# Mutations in a nanobody against Streptomyces arginine–tRNA ligase

Target, Streptomyces arginine–tRNA ligase: MADGGEALRGDEGDVDGSPEALSVRPVNVSAPELLARLGLDAARWALLRPAAHDLPDLDPDRLLAQRESNPLFRVRYAHARVRALVRNGRQLGVHSSTDGPYRHPAEVALIATIADYPRLIESAARHRAPDRLARHLEAVADGFFRFHDACPPLPCGEEKPMAAHRSRLALAEAAGVVLAGGLHLLGISAPEHL

Starting nanobody, numbered sequentially: EVQLVESGGGLVQAGGSLRLSCAASGRTSSLMVIGWFRQAPGKERTFVARIDWNSDSTYYADSVKGRFTISRDNAKNTVYLQMNSLKPEDTAIYYCAAKSFSVDPNVYAYWGQGTQVTVSS

In silico complex, binder last:
Amino acid sequence: MADGGEALRGDEGDVDGSPEALSVRPVNVSAPELLARLGLDAARWALLRPAAHDLPDLDPDRLLAQRESNPLFRVRYAHARVRALVRNGRQLGVHSSTDGPYRHPAEVALIATIADYPRLIESAARHRAPDRLARHLEAVADGFFRFHDACPPLPCGEEKPMAAHRSRLALAEAAGVVLAGGLHLLGISAPEHL
Amino acid sequence: EVQLVESGGGLVQAGGSLRLSCAASGRTSSLMVIGWFRQAPGKERTFVARIDWNSDSTYYADSVKGRFTISRDNAKNTVYLQMNSLKPEDTAIYYCAAKSFSVDPNVYAYWGQGTQVTVSS
């Protein structure tokens, strides 16, 4: 199909009169071909993450990159990491509970970000602004990574499981619930492994 | 920002066993893969085994399949290489290496100092 469904020849950036989007990031493929290459998760993120007036970035190399600069990857990887913590905790006999207080700044910050989620969803729905939800998921993922690195949820080496491990695992699970629920609302899969 | 420290190397007779450890510290939430490599004197560094950080997926070089087992501890911050049925050609410096999405995830960007394994005949 040289012209997509129908027309096109210099189709590259001239089909529908949207040359600015194509000139910034020219994509010389049909829409079905681009979706097949991206997959639904990356395609949905690319269209939902920009604010309503912003042009989407449809570059498959950036959208599919497993890099810190790719926010979709970070959000989905954070979810996969939570799932790994739960699986590894089960092997160690560590289950989540709210036994201990959260005192570390990284714990407090993540809790605050998670606590904003219900209000953030209402705001995103009221304003028809899914980019607000996507950005919030990025904030949760980033807070989770800082928390994970500063506040290990699982015992290391010969360390015995303690209340701090159980409470931190509960916090990690709470972050995972927000990530999974938010991704679901965007129509994007929340991976068990990534 | 990630540090890897190997331990467990030493001298062992052919047919013997040895277990190497690789302890990861620092910004470990971004780790994707931990692998073992080895370098015999005067030769290029070669792949031995790897394990995915978030899954149970493991891969082995053909020369070590069935003899070496890569695994991780309960906390997932330490990776082991159990080396059984050792041969003199297994003599090398063994390096732990990691891929992280905070840098280029297509390369092993973090390396340990290496630990010597010597297998005598």

All structures and binding effects described here were computed, not measured.

## R27Y + P105H

R27Y + P105H gave a far poorer predicted binder than its parent, the starting nanobody, which was retained. R27 had formed a salt bridge with target E68, which tyrosine cannot do, and P105 had rested against target R67. The variant could not be placed reliably, leaving the cause uncertain.

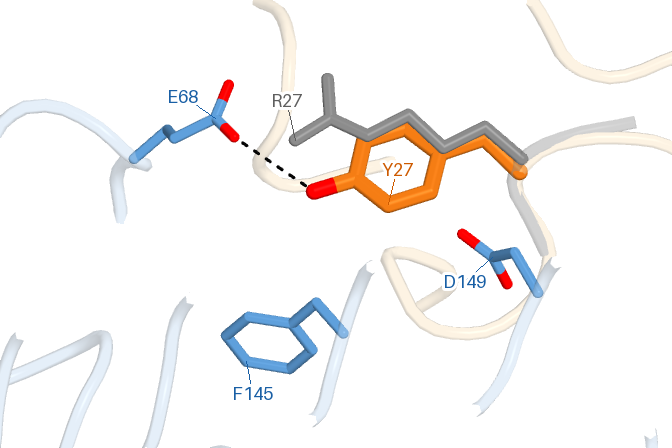
R27Y near target E68, F145 and D149, with the old side chain gray, the new one orange and target residues blue. Here and below, any dashes link polar atoms that lie close in one sampled model; the text counts only contacts that most of the models share.

## S29D + M32K

Computed binding fell steeply with S29D + M32K. S29 had hydrogen-bonded to target D149, and M32 had lain against target Q66 and F73. No dependable complex emerged, but aspartate plausibly repelled D149, while lysine brought charge to a partly nonpolar surface.

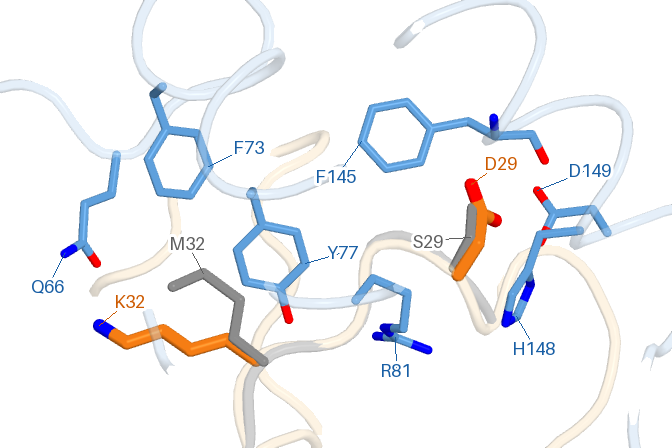
S29D + M32K laid onto the parent's pose, near target Q66, F73 and D149.

## S30R + V103N

S30R + V103N was a better predicted binder and became the parent. Whereas S30 had lacked a stable contact, the long, positive R30 formed salt bridges with target E68 and D149 and packed against F145. Binder position 103 only grazed target R67 before and after, so arginine was the likelier contributor, although it was not tested alone.

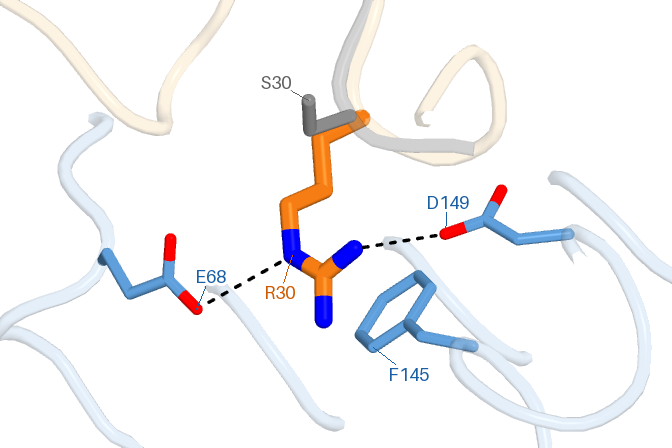
S30R near target E68, F145 and D149, with the old binder laid onto the new pose.

## W53V + N54D + P105D

Computed binding went up with W53V + N54D + P105D, and all three were carried forward into the new parent. In a shifted pose, V53 lay against target R81 as tryptophan had. D54 lost asparagine's hydrogen bonds to target Y77 and R81, but kept the Y77 packing and a backbone bond to R87, and added contact with H193 and a bond to the L194 backbone.

D105 supplied what proline could not: a salt bridge with target R67 and a side-chain hydrogen bond to the Q66 backbone. Binder S29 and L31 also gained hydrogen bonds, so the improvement could not be assigned to one mutation.

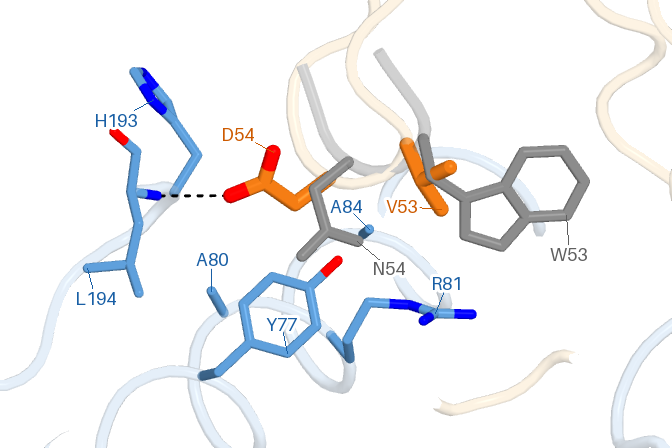
N54D and W53V near target Y77, R81, H193 and L194.

## S29Q + M32W + D105N

S29Q + M32W + D105N was expected to hurt badly. S29 had sat against target F145, H148 and D149, and M32 against Q66, F73 and Y77, where larger residues may not have fitted. Neutral N105 could not preserve the salt bridge to target R67. No reliable structure supported a firmer explanation.

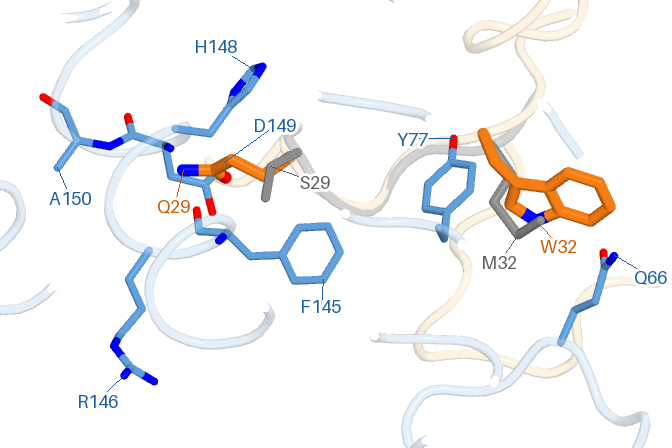
S29Q and M32W laid onto the parent's pose, near target Y77, F145 and D149.

## S55Q + K99N + D105L

S55Q + K99N + D105L produced a much poorer predicted binder. L105 still touched target Q66 but lost aspartate's hydrogen bond and salt bridge. Q55 reached target L194 instead of H193, and binder position 99 remained without a steady partner. As the pose moved, binder S29 lost bonds to target R81 and F145, suggesting a wider loss of polar contacts.

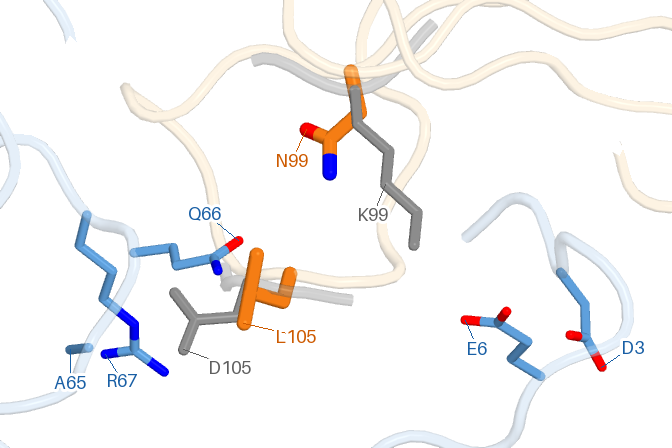
D105L and K99N with target D3, E6, Q66 and R67.

## R30S + S55G + S100G

With R30S + S55G + S100G, computed binding dropped sharply, and the binder's placement became uncertain. The mutations removed the side chains that had paired with target E68 and D149 and touched H193. Since the starting nanobody had docked with S30, added loop flexibility from the glycines may also have mattered.

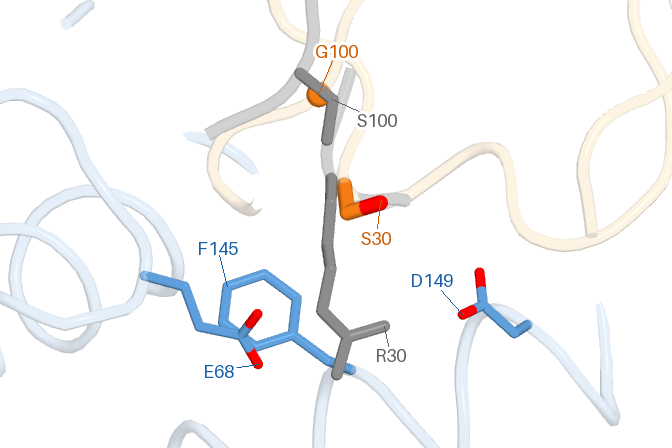
R30S and S100G near target E68, F145 and D149.

## R50G + D105E

R50G + D105E was a far poorer predicted binder. Despite keeping the charge, E105 only brushed target Q66 and R67, suggesting that aspartate's shorter reach suited this site. Binder position 50 had no steady contact either way, but the pose shifted, and binder M32 and D54 lost their packing against target Y77.

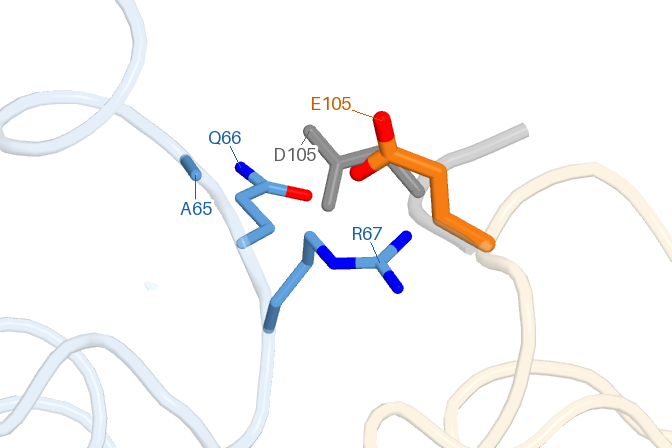
D105E beside target A65, Q66 and R67.

## R50V + V53W

R50V + V53W sent computed binding down steeply, leaving no trustworthy pose. V53 had contacted target R81, but so had tryptophan in earlier parents, and R50 had no stable target partner. The contacts therefore did not explain the loss.

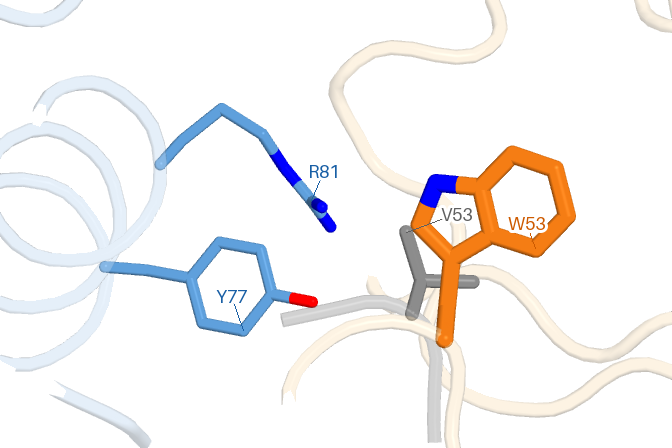
V53W beside target Y77 and R81.

## T28N + D56K + Y108F

T28N + D56K + Y108F was expected to hurt greatly. N28 lost threonine's backbone hydrogen bond to target D149, while K56 stayed marginal to target N88 and F108 made no lasting contact. The binder shifted, gaining some contacts but losing those of V53 with target R81 and D54 with target R87, which may have mattered more.

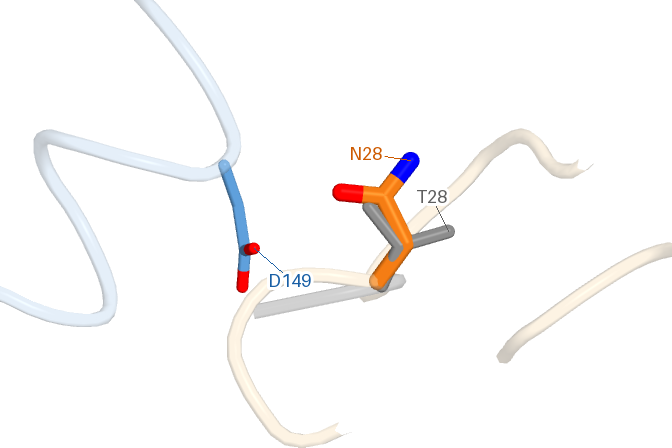
T28N beside target D149.

## R27E + S29R + D54Y

Computed binding went far down with R27E + S29R + D54Y, and no convincing complex was found. Judging from the parent, E27 brought like charge near target D149, R29 may have overfilled serine's site, and Y54 may have crowded target Y77 and H193.

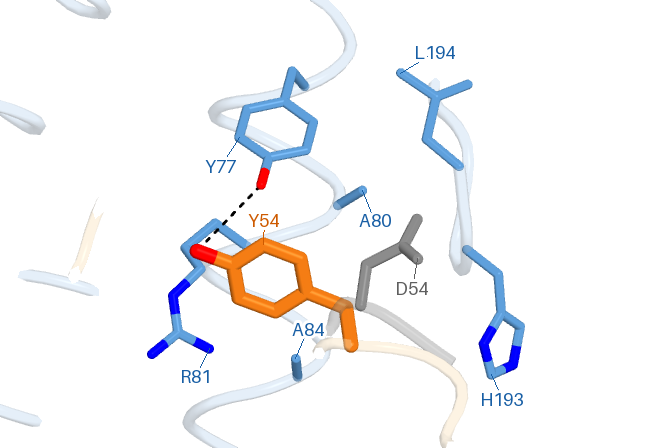
D54Y among target Y77, R81, H193 and L194.

## S29T + S55R + Y59R

S29T + S55R + Y59R made a much poorer predicted binder. Although only a methyl group larger than serine, T29 lost the hydrogen bonds to target D149 and F145. R55 engaged target L194, and R59 found no steady partner. The altered pose added salt bridges from binder R27 to target D149 and binder D54 to target R87, which apparently did not compensate.

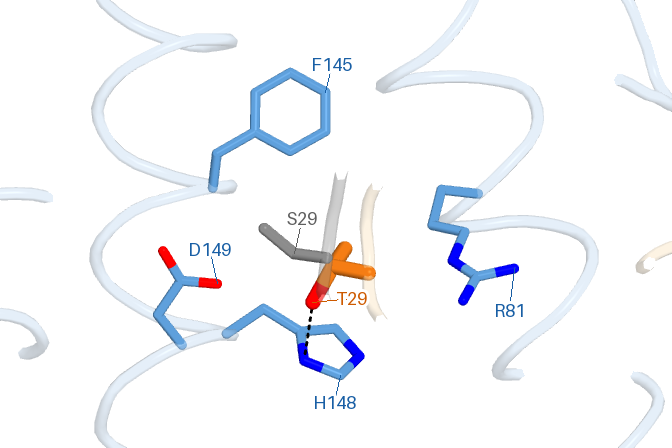
S29T among target R81, F145, H148 and D149.

## R50T + F101Y

R50T + F101Y was expected to hurt severely. F101 had nestled among target R67, E68, F73, R74, Y77 and F145, perhaps leaving no room for a hydroxyl. The variant lacked a credible pose, and replacing binder R50 could equally have been responsible.

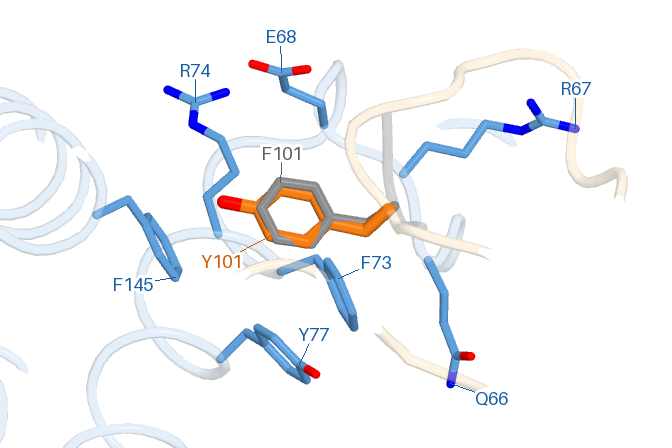
F101Y among target E68, F73, Y77 and F145.

## R50E + K99F

A large fall in computed binding followed R50E + K99F. Neither position contacted the target consistently before or after, yet binder M32 withdrew from target F73 and Y77, and binder V53 from target R81. An indirect effect on loop shape or overall charge seemed plausible.

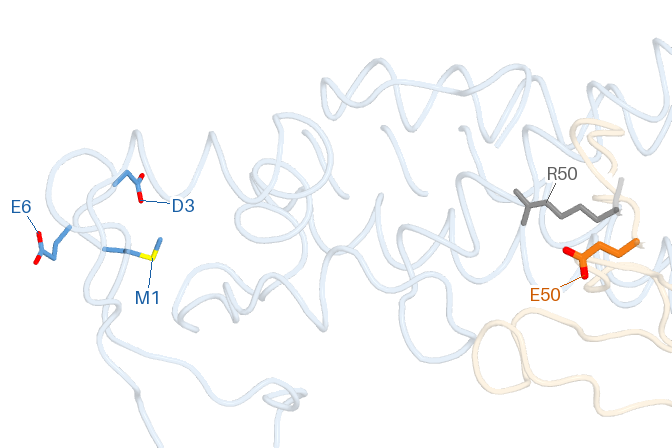
R50E with target M1, D3 and E6.

## R27Y + Y108N

Computed binding was essentially unchanged by R27Y + Y108N, and the parent was kept. The pose moved and Y27 packed against target D149, which R27 had only skimmed, while binder position 108 still lacked a regular contact. This tolerance suggested that the loss with R27Y + P105H reflected either P105H or the starting nanobody's reliance on R27 to reach target E68.

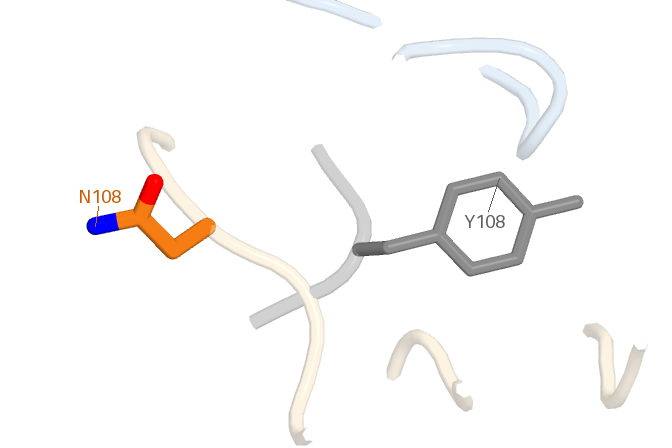
Y108N with the old binder laid onto the new pose and no target residue close enough to draw.

## R50K + S55H + F101N

R50K + S55H + F101N yielded a far poorer predicted binder. N101 kept the backbone hydrogen bond to target E68 and contact with F73, but lost the rest of the ring's packing, a likely cost. H55 still met target H193, K50 had no stable partner, and in the shifted pose binder S29 lost bonds to target R81 and F145.

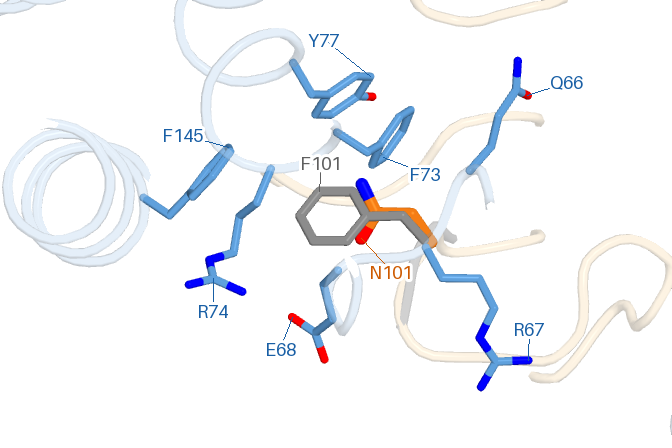
F101N among target E68, F73, Y77 and F145.

## S29G + D54Y + Y108R

S29G + D54Y + Y108R lowered computed binding greatly. G29 lacked the hydroxyl that had bonded to target D149, and Y54 put bulk near target Y77 and H193, whereas binder Y108 had no steady contact to lose. Without a reliable pose, these explanations remained tentative.

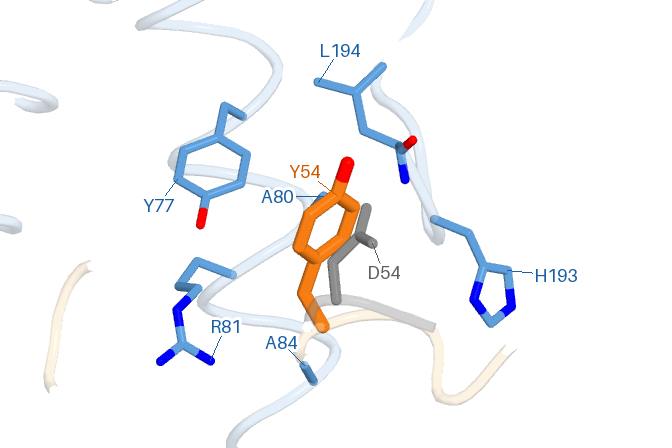
D54Y near target Y77, A80, A84 and H193.

## What the predictions favored

The best design carried S30R + W53V + N54D + V103N + P105D and was a far better predicted binder than the starting nanobody, with a confidently modelled interface.

Its sequence: EVQLVESGGGLVQAGGSLRLSCAASGRTSRLMVIGWFRQAPGKERTFVARIDVDSDSTYYADSVKGRFTISRDNAKNTVYLQMNSLKPEDTAIYYCAAKSFSNDDNVYAYWGQGTQVTVSS

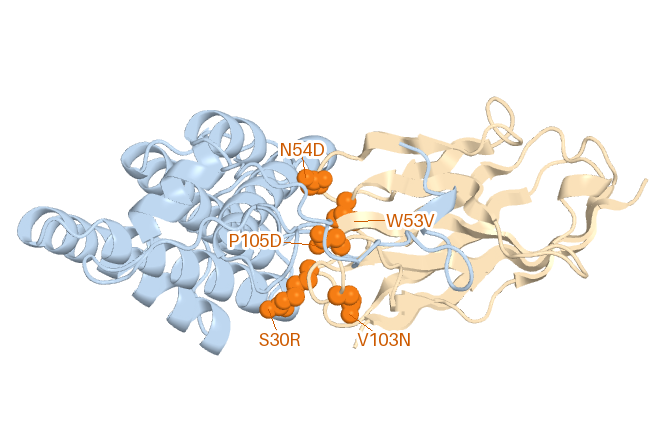
The final complex, with the target pale blue, the binder pale orange and side chains differing from the start as orange spheres.

In CDR1, the predictions favored a small hydroxyl side chain, S29, against target F145, H148 and D149, and a long positive one, R30, spanning target E68 and D149. Backbone hydrogen bonds from binder T28 and L31 and nonpolar packing by M32 supported them. In CDR2, they favored compact residues: V53 against target R81, and D54 against target Y77 and H193. In CDR3, they favored a plain aromatic ring, F101, among target F73, Y77 and F145, and a short acid, D105, at target Q66 and R67.

The predictions argued against resizing binder S29, removing the charge at 30, placing lysine or tryptophan at 32 or tyrosine at 54, making 101 polar, and lengthening or neutralizing D105. Every variant replacing binder R50, S55 or K99 also fared poorly, although R50 and K99 lacked steady target contacts. Because mutations always came in combination, each positional preference remained an inference.